# Substitutions in a minibinder against a cytochrome c domain

This site asks a binder to bury nonpolar surface among side chains that prefer water. The target, a cytochrome c domain-containing protein from Hyphomicrobiales, presents a helical arginine and glutamine beside loops that mix alanine and leucine with lysine. All structures and binding changes described here are computed, not measured.

Target sequence: MRIKAVFASLALGSALVAGSAAMAAEGPYTQAQLDKGKSEYNGACRQCHAKEGAGALGPALKGDAFLKVFGGKPVAELRDYIHTNMPQNAPGSLTEDQLNVLTAYILSLNGFTPGQTEMSADSAKGAQLTP

Starting binder, 94 residues: DLEREFYYAVRDYLDLERRAKAGRDDPEVIAREARALLRKMEALERKIAAAQAAGEPVGNSPYSPTPADFEEDDEFFLSFLRKHMGDLRAYLAR

Here is the predicted structure of the unmutated complex.
């Protein structure tokens, strides 16, 4: 007949940080750019990269293989790559507006959300592709 | 499946367009390939339109599709084929 340690305690102040706030990365693009980017993607990119960048004739535009190449770098590296190399049948043919909205769409496939900053050549330089 | 046939047709169209633009191939070779590709695209367009009219998926989805997904996919496959069938017909009429 021995012993109960009684700790009726007041768990004071264990602030539980049980909140797992996974914070989505805010992208340097607006909702309007994202919406137009989906439309432009379906018109010019989906025939090679498939629905939602899943990959077919061209590589996937999301996930580990994509992020191995572009992750952790300025968004401008992705934007400039698209300008220089895509579409393969007419490299360099995309307008500035097309580059902006297509970059926005591809970011959205990789865990970014729209914000208040417009995608542009300048804003792409100031942002990191870190989802 | 029909989505795979679609991507083969896309590959063939983009290759033909690139070669026609470069102007290094015999024009009769390009025309022969354009006729063959046009027939392939016409057959594929009919198959996809029939599958979609029957409510059947055209290809794989990485997630469960919704009715809105089917409508978006319908517009994508058919509009691509119909546009480039028109471009091939115009080329061959020259």

The binder's first helix lays Y7, V10, R11 and L14 across a surface that includes target Q47, L57 and N89. Its third helix brings F76 and F80 to target Q47 and acidic residues to target K38, R46 and K51. Each variant is compared with its parent, the best design so far.

## D25E and F80W

With D25E and F80W, interaction with the target is predicted to be favoured. Loop position 25 has no lasting target contact before or after. In helix 3, tryptophan rests against target Q47 as phenylalanine does. Its broader ring may cover the glutamine better, but neither substitution is tested alone. Both carry forward.

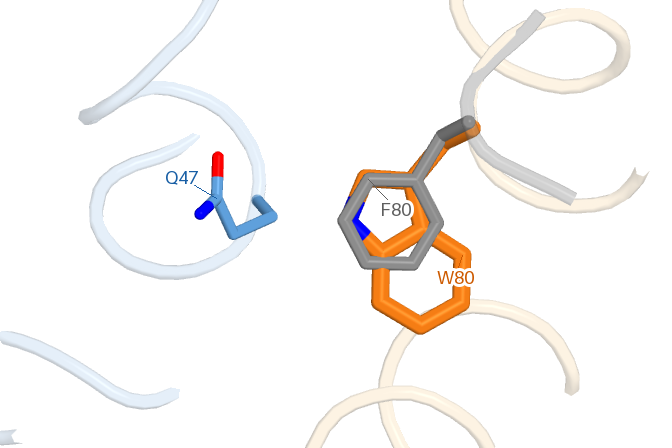
F80W beside target Q47, with the old side chain gray, the new one orange and the target residue blue. Each close-up shows one of several predicted models, with close polar atoms joined by dashes; the discussion ignores those that don't recur across predictions.

## F76Q

In this model, F76Q appears to leave the binder far worse at binding. The parent's F76, in helix 3, lies against target R46 and Q47, whereas the variant cannot be placed reliably. A flexible amide probably cannot replace the flat, nonpolar face that supports these long side chains.

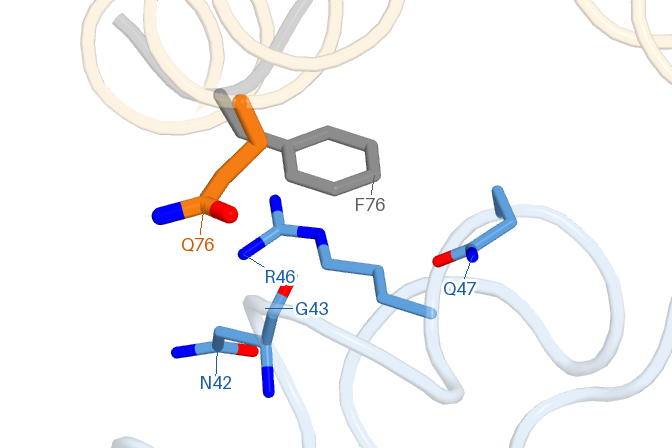
F76Q with target N42, G43, R46 and Q47.

## V58L

Should V58L be adopted, the target is expected to be held more tightly. Neither loop residue keeps contact with the target. Elsewhere, binder E17 loses its hydrogen bond to target N89, and binder W80 its packing against target Q47. The contacts do not explain the gain. L58 joins the parent.

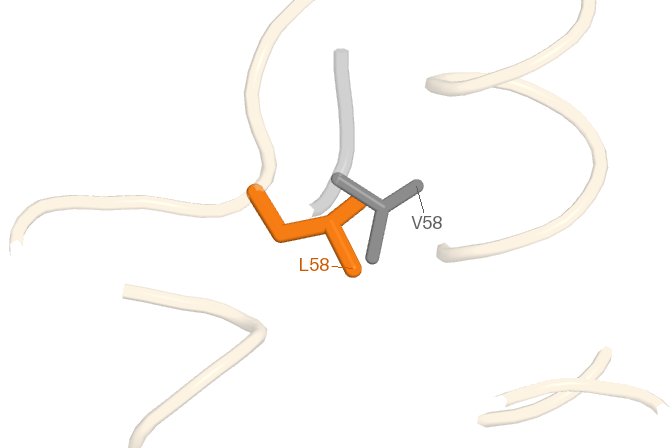
V58L, with no target residue near enough to draw.

## A49V

If A49V is introduced, binding is predicted to weaken. This helix 2 position makes no steady target contact either way, though binder W80 regains packing against target Q47. Branched valine may suit the helix less than alanine, which stays.

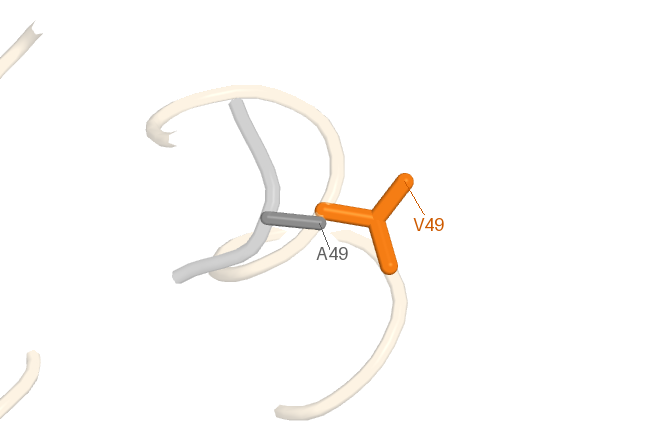
A49V, with no target residue within drawing range.

## V10S and F76Y

The modelled complex suggests that V10S with F76Y greatly loosens binding. Binder V10 sits against target Q47 and L57; serine instead hydrogen-bonds to that glutamine's backbone. Binder Y76 still leans on target R46 but likewise trades packing on target Q47 for a backbone bond. Polar bonds seem poor compensation for nonpolar cover here, although the two effects cannot be separated.

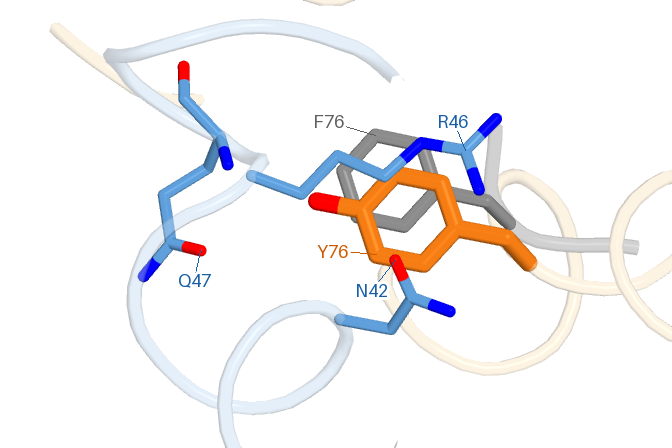
F76Y with target N42, R46 and Q47.

## Y63T and F76A

Bearing Y63T and F76A, the binder is predicted to bind much less strongly. In the parent, loop residue Y63 covers target A54 and G55, while binder F76 covers target R46 and Q47. Removing both rings leaves no dependable model of the complex, and either loss could be responsible.

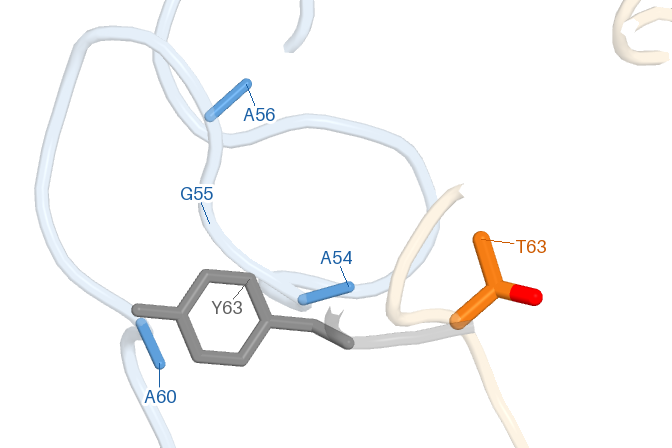
Y63T, overlaid on the parent's pose, with target A54, G55, A56 and A60.

## V10Y

Under V10Y, the computed interaction is strongly disfavoured. Valine fits against target Q47 and L57, but with tyrosine the binder's placement becomes uncertain. The ring is probably too large for the space under helix 1.

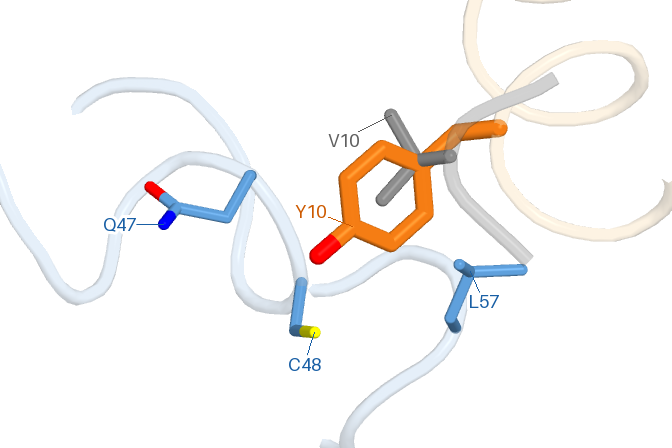
V10Y with target Q47, C48 and L57.

## Y7M and F76E

In this model, Y7M with F76E makes a much poorer binder. The parent's Y7 spans target Q47, A50, A56 and L57, and its F76 meets target R46 and Q47. No convincing arrangement emerges without these rings. Glutamate could in principle pair with the arginine, but any such attraction appears insufficient in this combination.

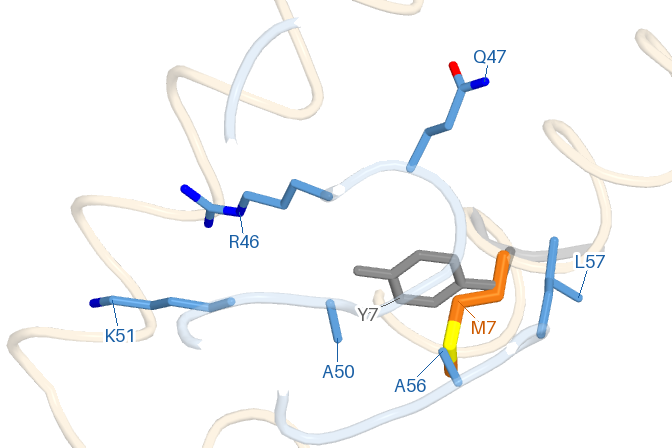
Y7M, overlaid on the parent's pose, with target Q47, A50, A56 and L57 among its neighbours.

## Y7R

Should Y7R be adopted, the predicted hold on the target is far weaker. Arginine only grazes target A56 and L57, giving up tyrosine's broad contact. Binder Y63, S64 and D69 gain polar links to target K51, but these apparently cannot offset the missing ring.

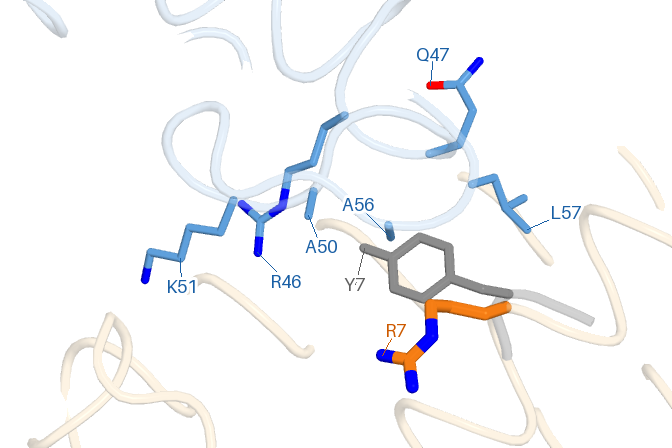
Y7R with target R46, Q47, A50, K51, A56 and L57.

## W80L

If W80L is introduced, computed binding weakens sharply. Leucine touches target Q47 but cannot supply tryptophan's hydrogen bond to it. Binder H84 gains a bond to that glutamine, while binder F76 loses its packing there. Disturbing F76 may be part of the cost.

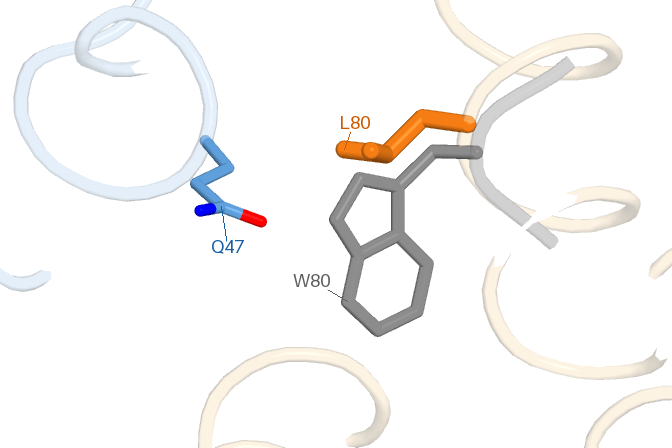
W80L beside target Q47.

## W80I

The modelled complex suggests that W80I leaves binding about the same. Isoleucine also exchanges the hydrogen bond to target Q47 for packing, so losing that bond is unlikely to explain leucine's result alone. Here binder F76 keeps its contacts, and binder E17 and Y63 gain others. With no clear advantage, the parent keeps W80.

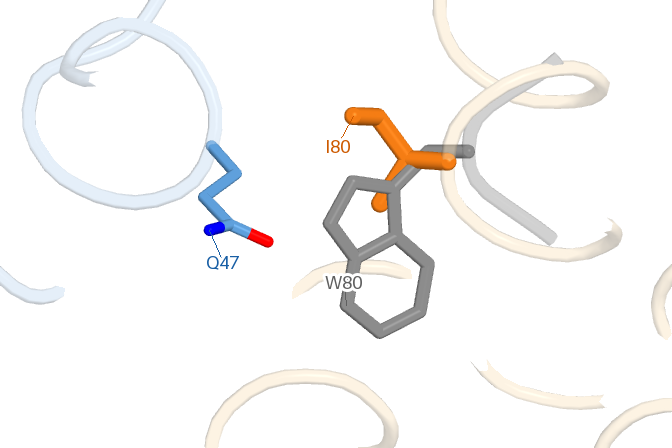
W80I beside target Q47.

## Y63F

Bearing Y63F, the binder is expected to bind less strongly. Tyrosine lies against target A54 and G55, whereas phenylalanine merely brushes the alanine. The hydroxyl may help position the ring or its loop, although it has no evident hydrogen bond to the target in this parent.

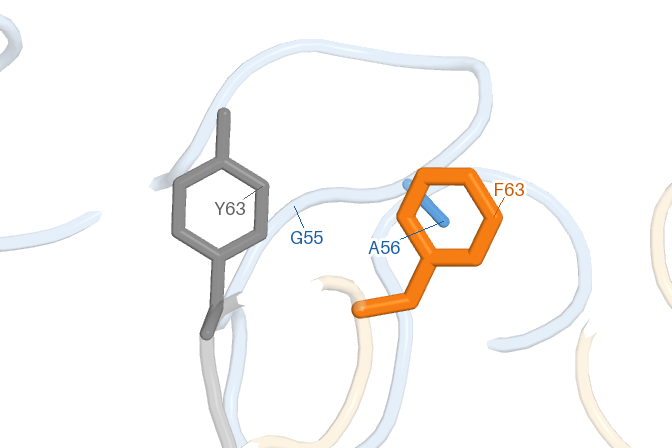
Y63F near target G55 and A56, with the parent overlaid on the variant's pose.

## E71R and F76R

With E71R and F76R, interaction is predicted to be heavily disfavoured. These helix 3 changes remove an acid paired with target K51 and the ring against target R46 and Q47, and no reliable pose results. Repulsion from the basic patch and lost packing are both plausible causes.

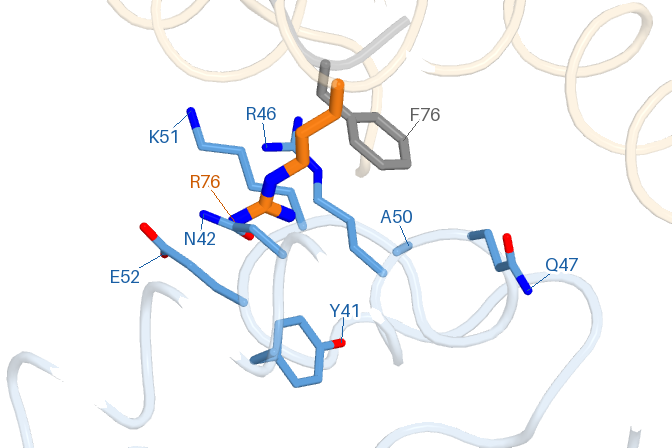
F76R, overlaid on the parent's pose, with target residues including N42, R46, Q47 and K51.

## V10F

In this model, V10F appears to leave the binder far worse at binding. Valine's fit against target Q47 and L57 again gives way to an uncertain pose. Since phenylalanine fares like tyrosine, bulk is a likelier problem than the hydroxyl.

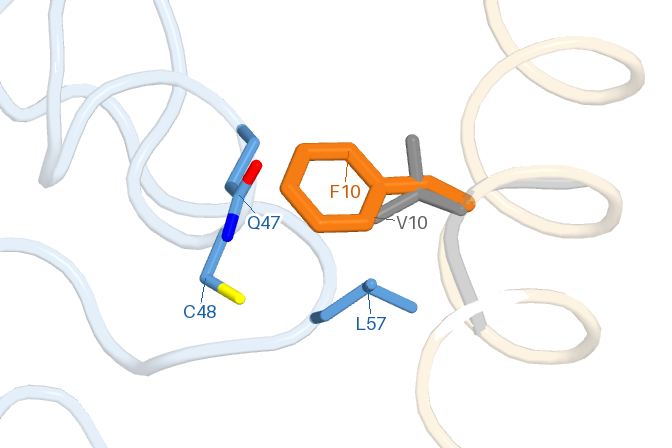
V10F, overlaid on the parent's pose, with target Q47, C48 and L57.

## L14N

Should L14N be adopted, the target is expected to be held more weakly. This helix 1 leucine lightly touches target Q47, C48 and N89; asparagine keeps only a glancing contact with the cysteine. Even slight nonpolar cover may matter, or asparagine may support the helix less well.

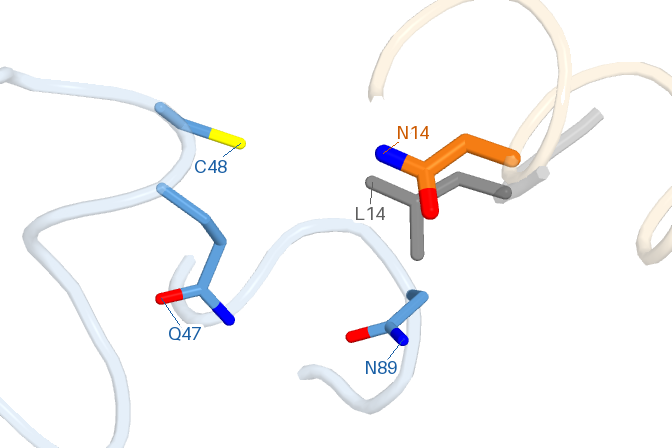
L14N with target Q47, C48 and N89.

## D74A

If D74A is introduced, binding is predicted to improve. Aspartate's salt bridge to target R46 disappears, alanine makes no lasting contact, and binder W80 loses its hydrogen bond to target Q47. However, binder E17 regains its bond to target N89, while binder Y63 gains a backbone hydrogen bond to target K51 and packing against target K62. Alanine may stabilize helix 3 or let the binder settle differently. A74 carries forward.

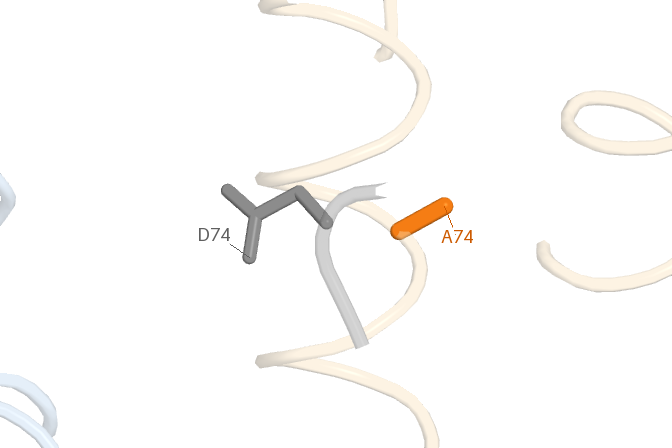
D74A, with the parent overlaid on the variant's pose and no target residue near enough to draw.

## V10A

The modelled complex suggests that V10A loosens binding. Alanine scarcely reaches target Q47 and loses target L57. Binder F6 and Y8 pick up contacts with those residues, but binder F76 comes off the glutamine. A lone methyl seems too small to fill valine's place.

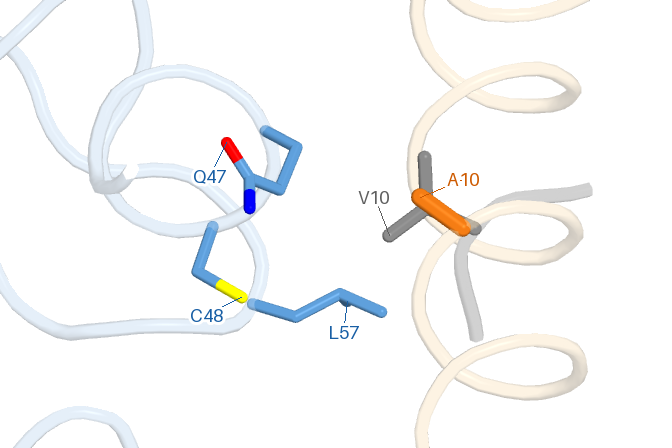
V10A with target Q47, C48 and L57.

## Y7T and L14V

Bearing Y7T and L14V, the binder has lower predicted affinity. Threonine retains only target L57 among tyrosine's partners, and valine loses leucine's contact with target N89. Both side chains are shorter and less suited to a helix, so either could contribute. Neither is kept.

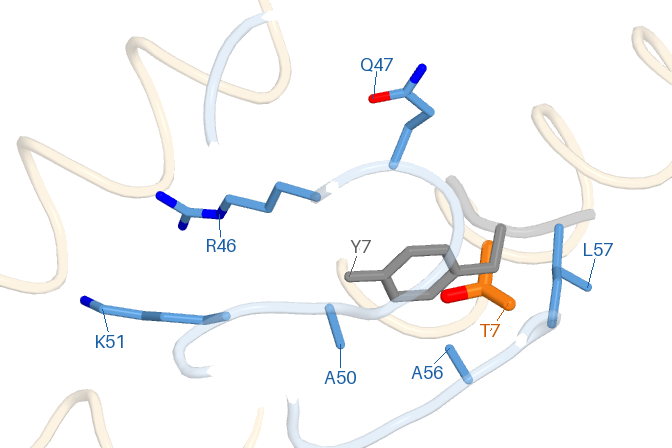
Y7T with target R46, Q47, A50, K51, A56 and L57.

## D25E, V58L, D74A and F80W together

The best design carries these four substitutions. Its interface is modelled with confidence, and its predicted binding is far better than the starting binder's.

Final sequence: DLEREFYYAVRDYLDLERRAKAGREDPEVIAREARALLRKMEALERKIAAAQAAGEPLGNSPYSPTPADFEEDAEFFLSWLRKHMGDLRAYLAR

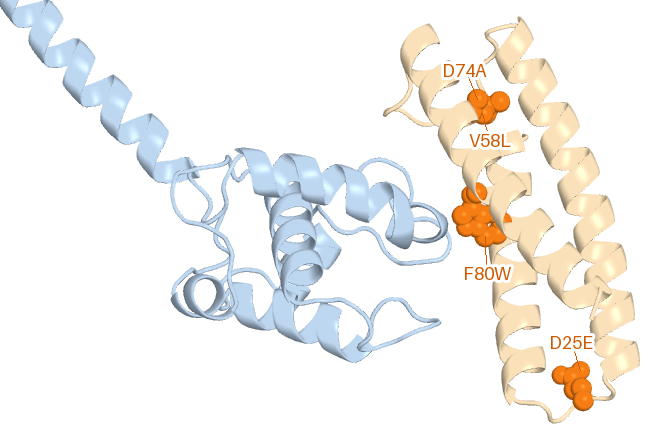
The final complex, with the target pale blue, the binder pale orange and side chains that differ from the start as orange spheres.

The predictions favour close nonpolar packing around target Q47. That means tyrosine at binder position 7, reaching across to target L57; phenylalanine at 76, against target R46; and valine at 10, where alanine seems too small and aromatic rings too large. Position 80 accepts tryptophan or isoleucine, but leucine fares badly. At the edges, leucine is preferred at 14 and tyrosine at 63.

Around this core, binder E17 hydrogen-bonds to target N89, and binder D69, E72 and D73 pair with the basic patch at target R46 and K51, though none of these binder positions is varied. L58 and A74 help without steady target contact, so an extra salt bridge is not automatically an asset. The predictions argue most strongly against crowding position 10 or trading the rings at 7 and 76 for polar or charged side chains.